# Reading a nanobody interface on a ferredoxin

The target is a (2Fe-2S) ferredoxin from Pseudomonadota, a member of a family of small iron-sulfur electron carriers.

Target sequence: MTYHINVIDHEGSPHKIEATVGFSIMEIIRDAGLDIEAICGGCCACATCHCYVDENWLEKISKADDDEESMLDQAMDIKKNSRLSCQIPFTEELNGITLTLAPKF

The binder is a nanobody, numbered sequentially along its chain rather than by an antibody convention.

Starting sequence: QVQLVETGGGLVQPGGSLKLSCAASGSVYGFYRSGWYRQAPGKQRELVATMTGKNFAYSEDSVKGRFTISRDNAKNTVYLQMNSLKPEDTAVYYCNARLIAEGYEDYWGQGTQVTVSS

Backbone model:
Amino acid sequence: MTYHINVIDHEGSPHKIEATVGFSIMEIIRDAGLDIEAICGGCCACATCHCYVDENWLEKISKADDDEESMLDQAMDIKKNSRLSCQIPFTEELNGITLTLAPKF
Amino acid sequence: QVQLVETGGGLVQPGGSLKLSCAASGSVYGFYRSGWYRQAPGKQRELVATMTGKNFAYSEDSVKGRFTISRDNAKNTVYLQMNSLKPEDTAVYYCNARLIAEGYEDYWGQGTQVTVSS
Repeated sequence: MTYHINVIDHEGSPHKIEATVGFSIMEIIRDAGLDIEAICGGCCACATCHCYVDENWLEKISKADDDEESMLDQAMDIKKNSRLSCQIPFTEELNGITLTLAPKF
Repeated sequence: QVQLVETGGGLVQPGGSLKLSCAASGSVYGFYRSGWYRQAPGKQRELVATMTGKNFAYSEDSVKGRFTISRDNAKNTVYLQMNSLKPEDTAVYYCNARLIAEGYEDYWGQGTQVTVSS
């Protein structure tokens, strides 16, 4: 079976994207051709991969570590459900997860 | 210029083991994502195992429990320990990586042949 994620882009448009276990959410979004900045290449040195995780999915994802929390503190438009998509590995439990890209800097 | 160099392939009997190594040559800060793919004759290249970010490791179901990916950050080297090898594991194994602070390009090794046959 194939897995997928649901991404709402910067313009509010929904996308259903094929997902592979072992890739980060950021990688899945970028590889599908959606407009995600992710300037630091996933090294957690910037917040350009900032996204909002649908509340129904928050308990199923790993918690942010200290490095991610520090970088999120520098992001604009922070919410309780903010995460850096480069720090969320896709797992089978996340099949169908819904995320919204945060506004661009 | 960064190159990925695989070693450790070869001919092995069913039930045997091999350990593949993939070293980055050149100055790199480290791996954001590293992994092993394989391609058998007449088939598409398929993912075998990955290590993403700090410690997230994943192996495909067909090799889970038999293959283990690991990484030595000091040597900028990623490994694939392959145990309980079967004839269906016969393929060319490719190292793939995305490097910290190197953009989003995939780097690929040349491939190393693994043949499992009696």

The target's site spans the strand from Gly22 to Ser24, a helical face bearing Met26, Glu27, Arg30 and Asp31, and the loop from Cys40 to Cys43. Val21, Asp65, Asp67, Cys86 and the stretch from Pro89 to Thr91 complete it.

All structures and effects on binding here are computed predictions, not measurements. Each trial alters the binder and is compared with the baseline, the best design so far.

## Trial 1: Tyr58 to His

With Tyr58 changed to His in CDR2, the design is expected to bind about as well as the baseline, which stays in place. Both rings rest against target Val21 and Gly22, so the smaller one appears to do the same job. Elsewhere, binder Tyr32 loses its hydrogen bond to the backbone of target Cys86.

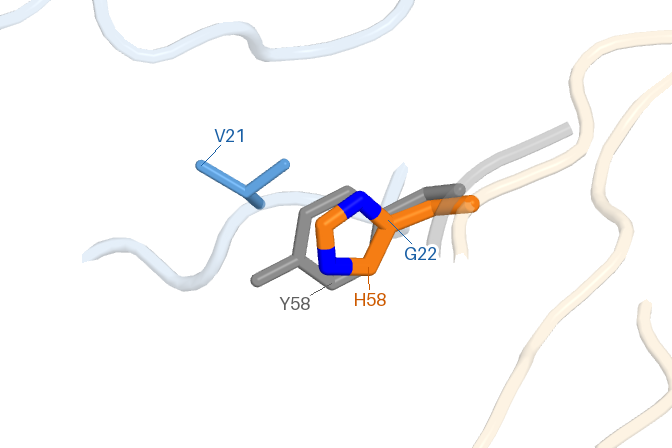
Tyr58 to His beside Val21 and Gly22, with the old side chain gray, the new one orange and target residues blue. These views use one predicted model apiece and draw its polar contacts as dashes; the discussion ignores those that don't recur across predictions.

## Trial 2: Lys54 to Ser

Changing Lys54 to Ser in CDR2 is expected to give a weaker binder. The lysine forms salt bridges with target Asp65 and Asp67, which a short, neutral serine cannot do. The variant has no reliable predicted placement, so this explanation is an inference.

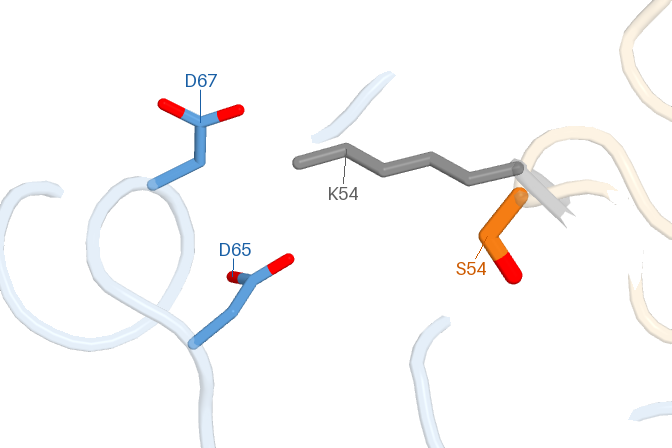
Lys54 to Ser, overlaid on the baseline pose, with target Asp65 and Asp67.

## Trial 3: Arg33 to Lys

Arg33 to Lys, in CDR1, is also expected to make a weaker binder. The arginine lies against target Phe23 and pairs with Glu27. Lysine keeps the charge, yet its complex is uncertain. The flat guanidinium group may matter for combining packing with ion pairing.

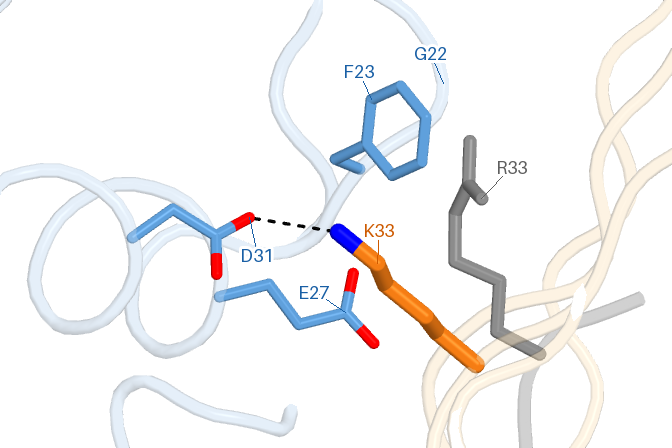
Arg33 to Lys near target Phe23, Glu27 and Asp31.

## Trial 4: Lys54 to Arg

A weaker binder is expected from Lys54 to Arg. Arginine could in principle pair with target Asp65 and Asp67, but no dependable arrangement emerges. Taken with the serine result, this suggests that the position needs lysine's shape as well as its charge.

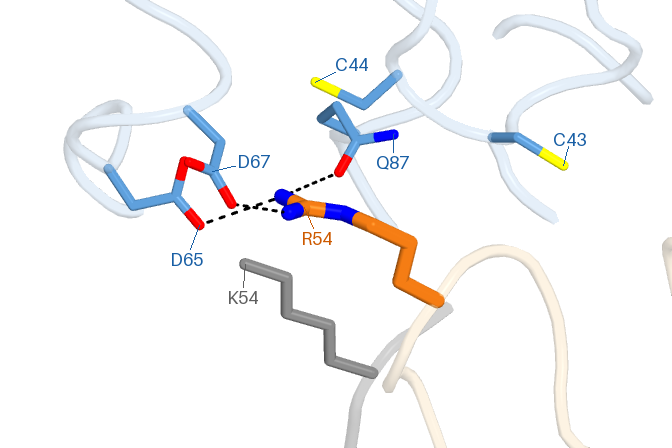
Lys54 to Arg near target Asp65, Asp67 and Gln87.

## Trial 5: Tyr32 to Gln and Arg98 to Lys

Tyr32 to Gln in CDR1, together with Arg98 to Lys in CDR3, is expected to give a weaker binder. The tyrosine packs against target Met26, Glu27 and Gly42 and hydrogen-bonds to Ser24 and the Cys86 backbone. The arginine forms salt bridges with Glu27 and Asp31. Losing either the ring or the guanidinium could be costly, and the unresolved complex cannot tell us which.

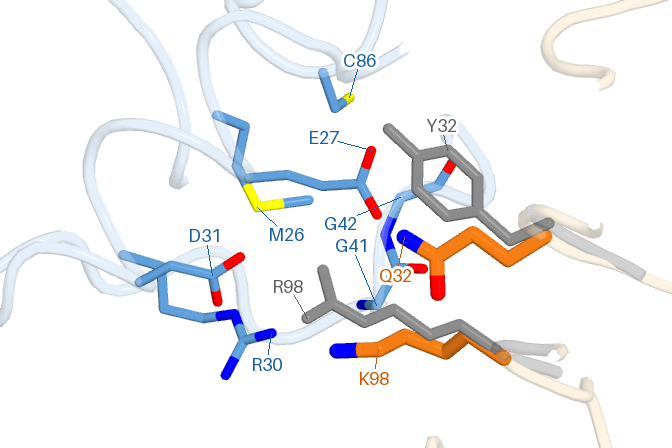
Tyr32 to Gln and Arg98 to Lys, overlaid on the baseline pose, with target Met26, Glu27, Asp31 and Cys86.

## Trial 6: Phe56 to Leu and Tyr104 to Ile

Combining Phe56 to Leu in CDR2 with Tyr104 to Ile in CDR3 is expected to produce a much weaker binder. Phe56 covers target Gly22, Pro89 and Thr91. Tyr104 meets target Arg30, Ala38 and Gly41 and hydrogen-bonds to the Ala38 backbone. Both replacements are smaller and may fit poorly, but the docking is unclear and their effects are inseparable.

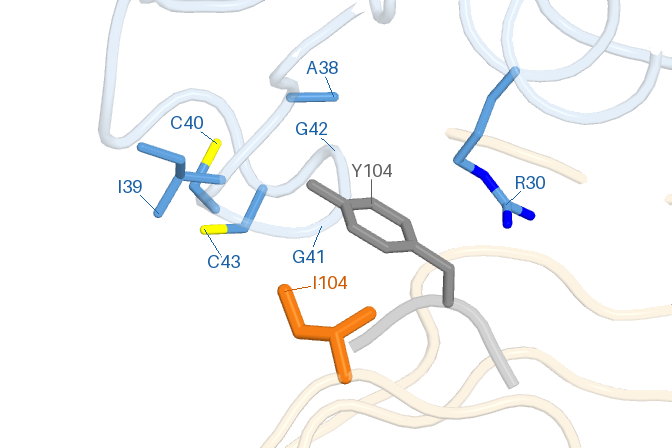
Tyr104 to Ile, overlaid on the baseline pose, with target Arg30, Ala38 and Gly41.

## Trial 7: Tyr104 to Leu

Tyr104 to Leu is expected to make a stronger binder and becomes the baseline. Leucine gives up the packing and hydrogen bond at target Ala38, keeps Arg30 and Gly41, and gains Met26. A snug nonpolar fit against the methionine may be worth more than that hydrogen bond.

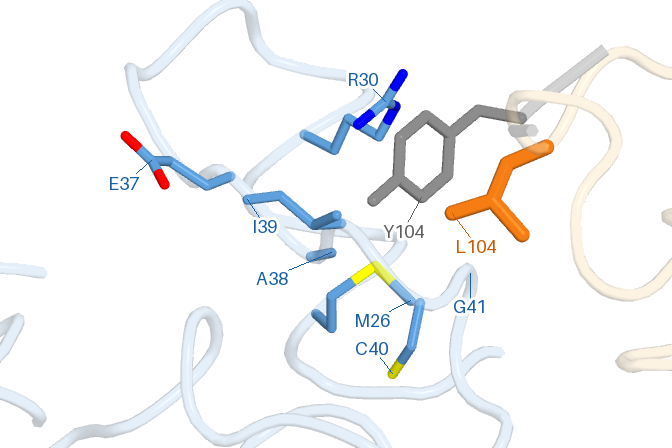
Tyr104 to Leu among target Met26, Arg30, Ala38 and Gly41.

## Trial 8: Phe56 to Met and Leu104 to Trp

With Phe56 changed to Met and Leu104 to Trp, the design is expected to be a much weaker binder. No trustworthy complex is predicted. Flexible methionine may replace the ring poorly over target Pro89 and Thr91, or tryptophan may crowd Met26, Arg30 and Gly41.

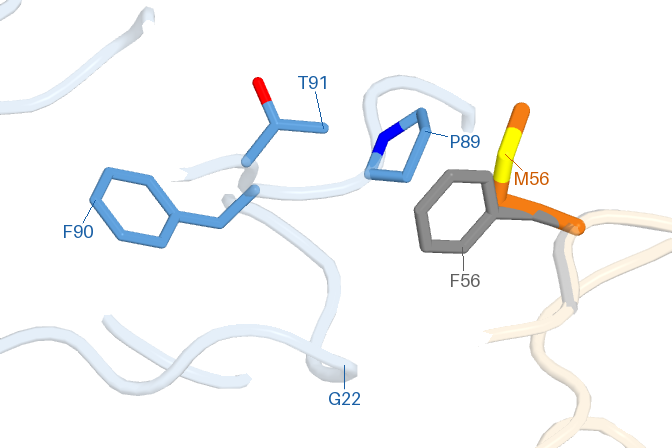
Phe56 to Met, overlaid on the baseline pose, with target Gly22, Pro89 and Thr91.

## Trial 9: Tyr32 to Phe

Tyr32 to Phe is expected to yield a weaker binder. The ring still packs against target Met26, Glu27, Gly42 and Cys86, and it touches Ser24, but the hydrogen bonds to Ser24 and the Cys86 backbone disappear. The side chains differ only by a hydroxyl, so that group probably helps anchor the ring.

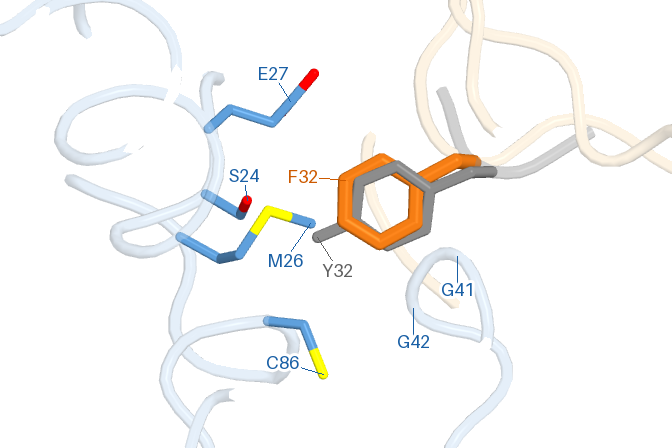
Tyr32 to Phe among target Ser24, Met26, Glu27 and Cys86.

## Trial 10: Thr52 to Lys

Replacing Thr52 with Lys in CDR2 is expected to give a weaker binder. Threonine hydrogen-bonds to the backbone of target Gly22, whereas lysine only grazes Gly42, Cys86 and Gln87. The nanobody shifts, making new framework contacts while its Lys54 loses target Asp65 and its Phe56 loses Thr91. A long, charged side chain seems hard to accommodate here.

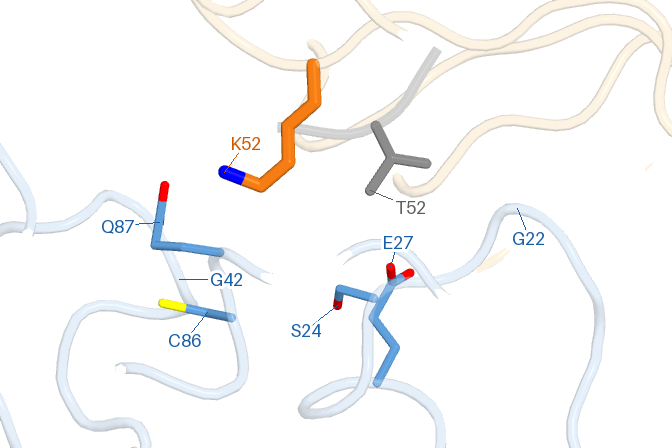
Thr52 to Lys with target Gly22, Gly42, Cys86 and Gln87.

## Trial 11: Ala101 to Thr

Ala101 to Thr, in CDR3, is expected to be a weaker binder. Alanine only brushes target Cys40 and Gly41, and the variant's position is uncertain. Such light contact explains little, though a branched side chain might crowd the target loop or bend CDR3.

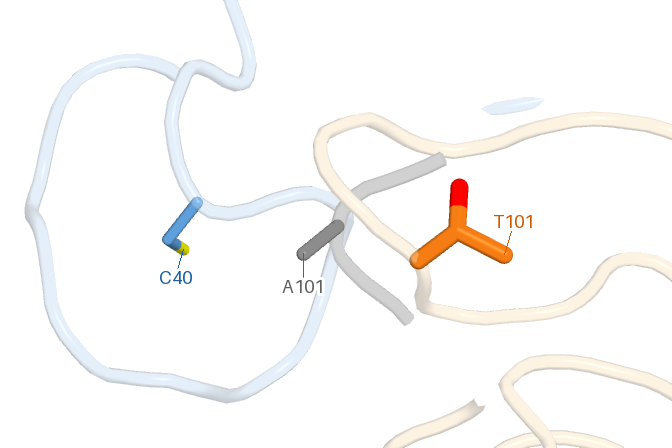
Ala101 to Thr, overlaid on the baseline pose, with target Cys40.

## Trial 12: Leu104 to Glu

A much weaker binder is expected when Leu104 becomes Glu. Nearby target Arg30 might seem a good partner for an acid, yet no convincing complex results. Placing a charge where leucine packs against Met26 and Gly41 probably costs more than ion pairing could repay.

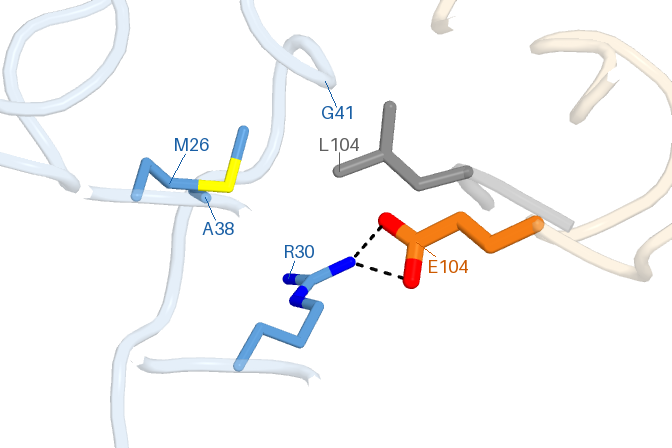
Leu104 to Glu near target Met26, Arg30 and Gly41.

## Trial 13: Thr52 to Leu and Ala101 to Gly

Thr52 to Leu with Ala101 to Gly is expected to give a stronger binder, and both enter the baseline. Leucine trades the hydrogen bond to target Gly22 for packing against Ser24 and Pro89. Binder Thr50 now packs against Gly22, while binder Tyr58 leaves it. Glycine, like alanine, only skims target Cys40 and Gly41. The contacts point toward leucine, but this trial alone cannot assign credit.

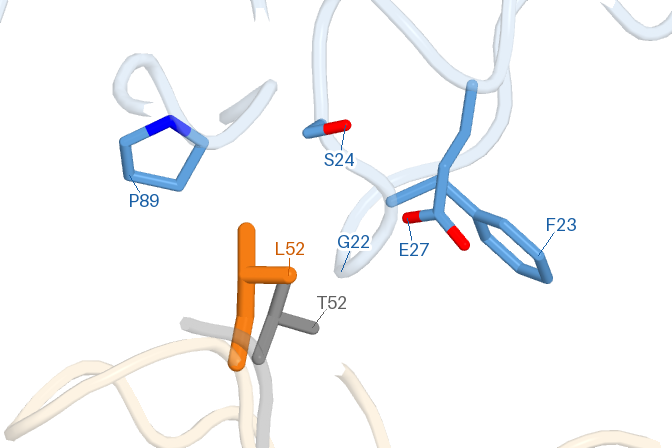
Thr52 to Leu with target Gly22, Ser24 and Pro89.

## Trial 14: Tyr32 to Ile and Leu52 to Phe

Pairing Tyr32 to Ile with Leu52 to Phe is expected to make a weaker binder. Ile32 touches only target Cys43, abandoning the tyrosine's whole network. Phe52 keeps target Ser24 and Pro89 and adds Gln87. Elsewhere, the backbone of binder Gly103 loses a hydrogen bond to target Arg30. Position 32 looks the likelier cause, though it is not isolated.

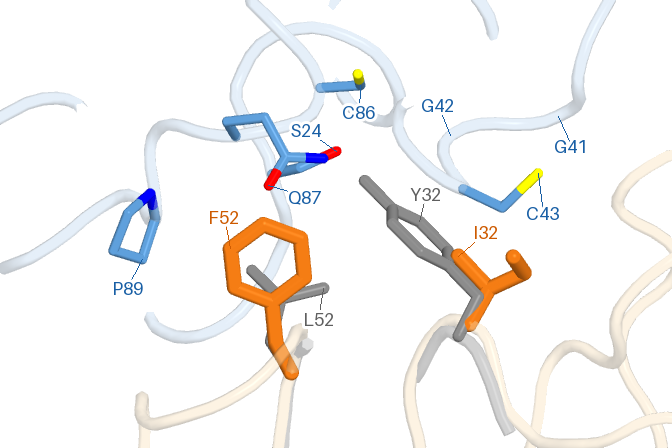
Tyr32 to Ile and Leu52 to Phe with target Ser24, Cys43, Cys86, Gln87 and Pro89.

## Trial 15: Leu52 to Thr

Returning Leu52 to Thr is expected to give a weaker binder. The hydrogen bond to target Gly22 comes back, and the packing against Ser24 and Pro89 goes. Because binder Gly101 remains, this isolates a benefit from leucine, probably through nonpolar contact. Glycine's own contribution stays unsettled.

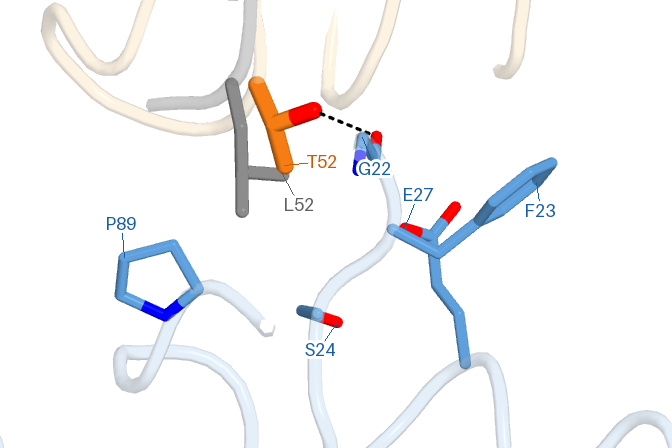
Leu52 to Thr with target Gly22, Ser24 and Pro89.

## Trial 16: Tyr58 to His

On the present baseline, Tyr58 to His is expected to make a stronger binder and is carried forward. Either ring touches just target Val21, so the contacts do not explain the gain. The same substitution was neutral in trial 1, suggesting that its value depends on the surrounding design.

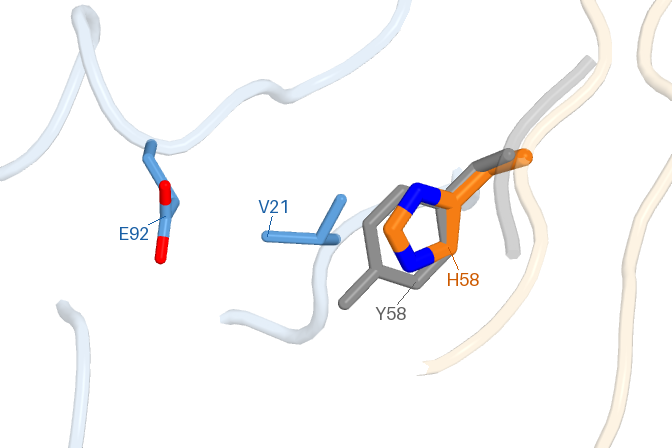
Tyr58 to His near target Val21 and Glu92.

## Trial 17: Arg98 to Asn

Arg98 to Asn is expected to produce a much weaker binder. Arginine forms salt bridges with target Glu27 and Asp31, despite lying near the like-charged Arg30. Short, neutral asparagine makes no lasting contact with the target, and binder Tyr32 also loses its packing against target Cys86. These salt bridges appear central to the interface.

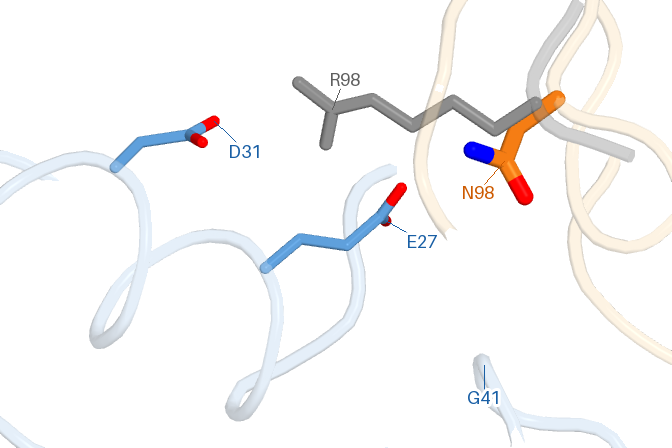
Arg98 to Asn near target Glu27 and Asp31.

## Trial 18: Leu52 to Ile and Phe56 to Asp

The combination of Leu52 to Ile and Phe56 to Asp is expected to be a much weaker binder. Isoleucine keeps target Ser24 and Pro89 and adds Phe23, while aspartate retains Pro89 but loses Thr91. Putting a small acid on an uncharged patch is the more plausible cause, although neither substitution is tested alone.

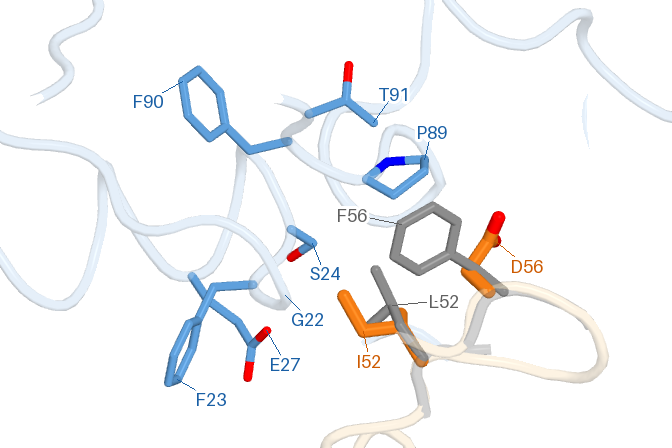
Leu52 to Ile and Phe56 to Asp with target Phe23, Ser24, Pro89 and Thr91.

## Trial 19: His58 to Asn and Leu104 to Tyr

His58 to Asn together with Leu104 to Tyr is expected to give a weaker binder. Asparagine still touches target Val21. Tyrosine regains the Ala38 packing and hydrogen bond while keeping Met26, Arg30 and Gly41, so merely touching Met26 cannot explain leucine's earlier advantage. Meanwhile, binder Lys54 loses target Asp65 and binder Tyr32 stops packing against Cys86. Either substitution could be responsible.

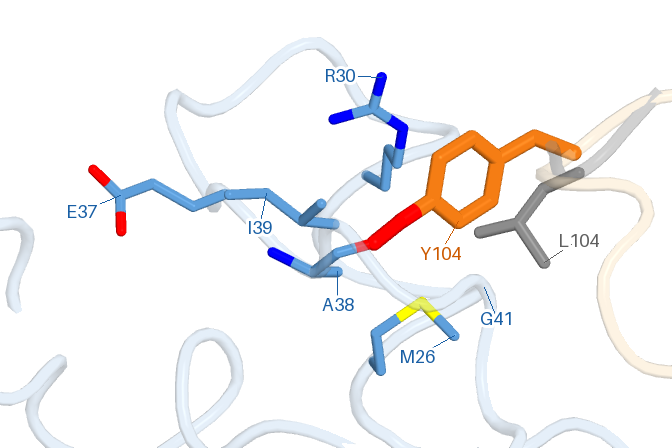
Leu104 to Tyr among target Met26, Arg30, Ala38 and Gly41.

## The resulting design

The best design is the one from trial 16, carrying Thr52 to Leu, Tyr58 to His, Ala101 to Gly and Tyr104 to Leu. It is expected to be a much stronger binder than the starting nanobody, although its predicted interface is only moderately confident.

Final sequence: QVQLVETGGGLVQPGGSLKLSCAASGSVYGFYRSGWYRQAPGKQRELVATMLGKNFAHSEDSVKGRFTISRDNAKNTVYLQMNSLKPEDTAVYYCNARLIGEGLEDYWGQGTQVTVSS

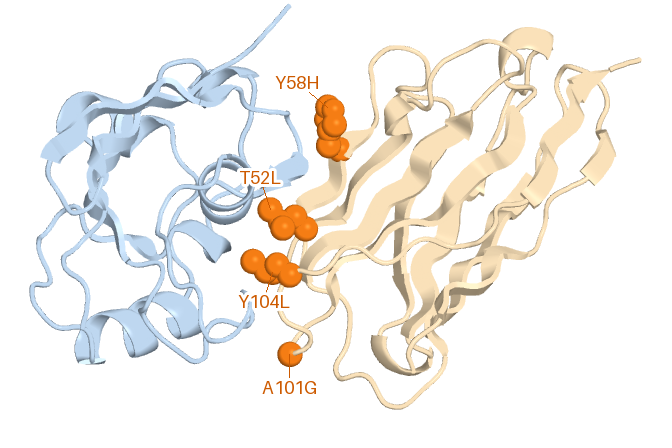
The final complex, with the target pale blue, the binder pale orange and side chains that differ from the start as orange spheres.

## What this target wants

The predictions favor specific positive side chains opposite the target's acids: binder Arg98 at Glu27 and Asp31, Arg33 at Glu27 and Phe23, and Lys54 at Asp65 and Asp67. They also favor binder Tyr32, with its ring against target Met26 and its hydroxyl available to Ser24 and the Cys86 backbone.

Around these anchors, they favor moderate-sized nonpolar side chains: binder Leu52 against target Ser24 and Pro89, and Leu104 against Met26, Arg30 and Gly41. Binder Phe56 over target Pro89 and Thr91 seems worth keeping, though it was only changed alongside other residues. Binder His58 beside target Val21 helps in the later design, and position 101 appears best kept small.

The predictions argue against removing the anchoring charges, treating lysine and arginine as interchangeable, dropping the hydroxyl of Tyr32, or placing lysine at binder position 52 or glutamate at 104.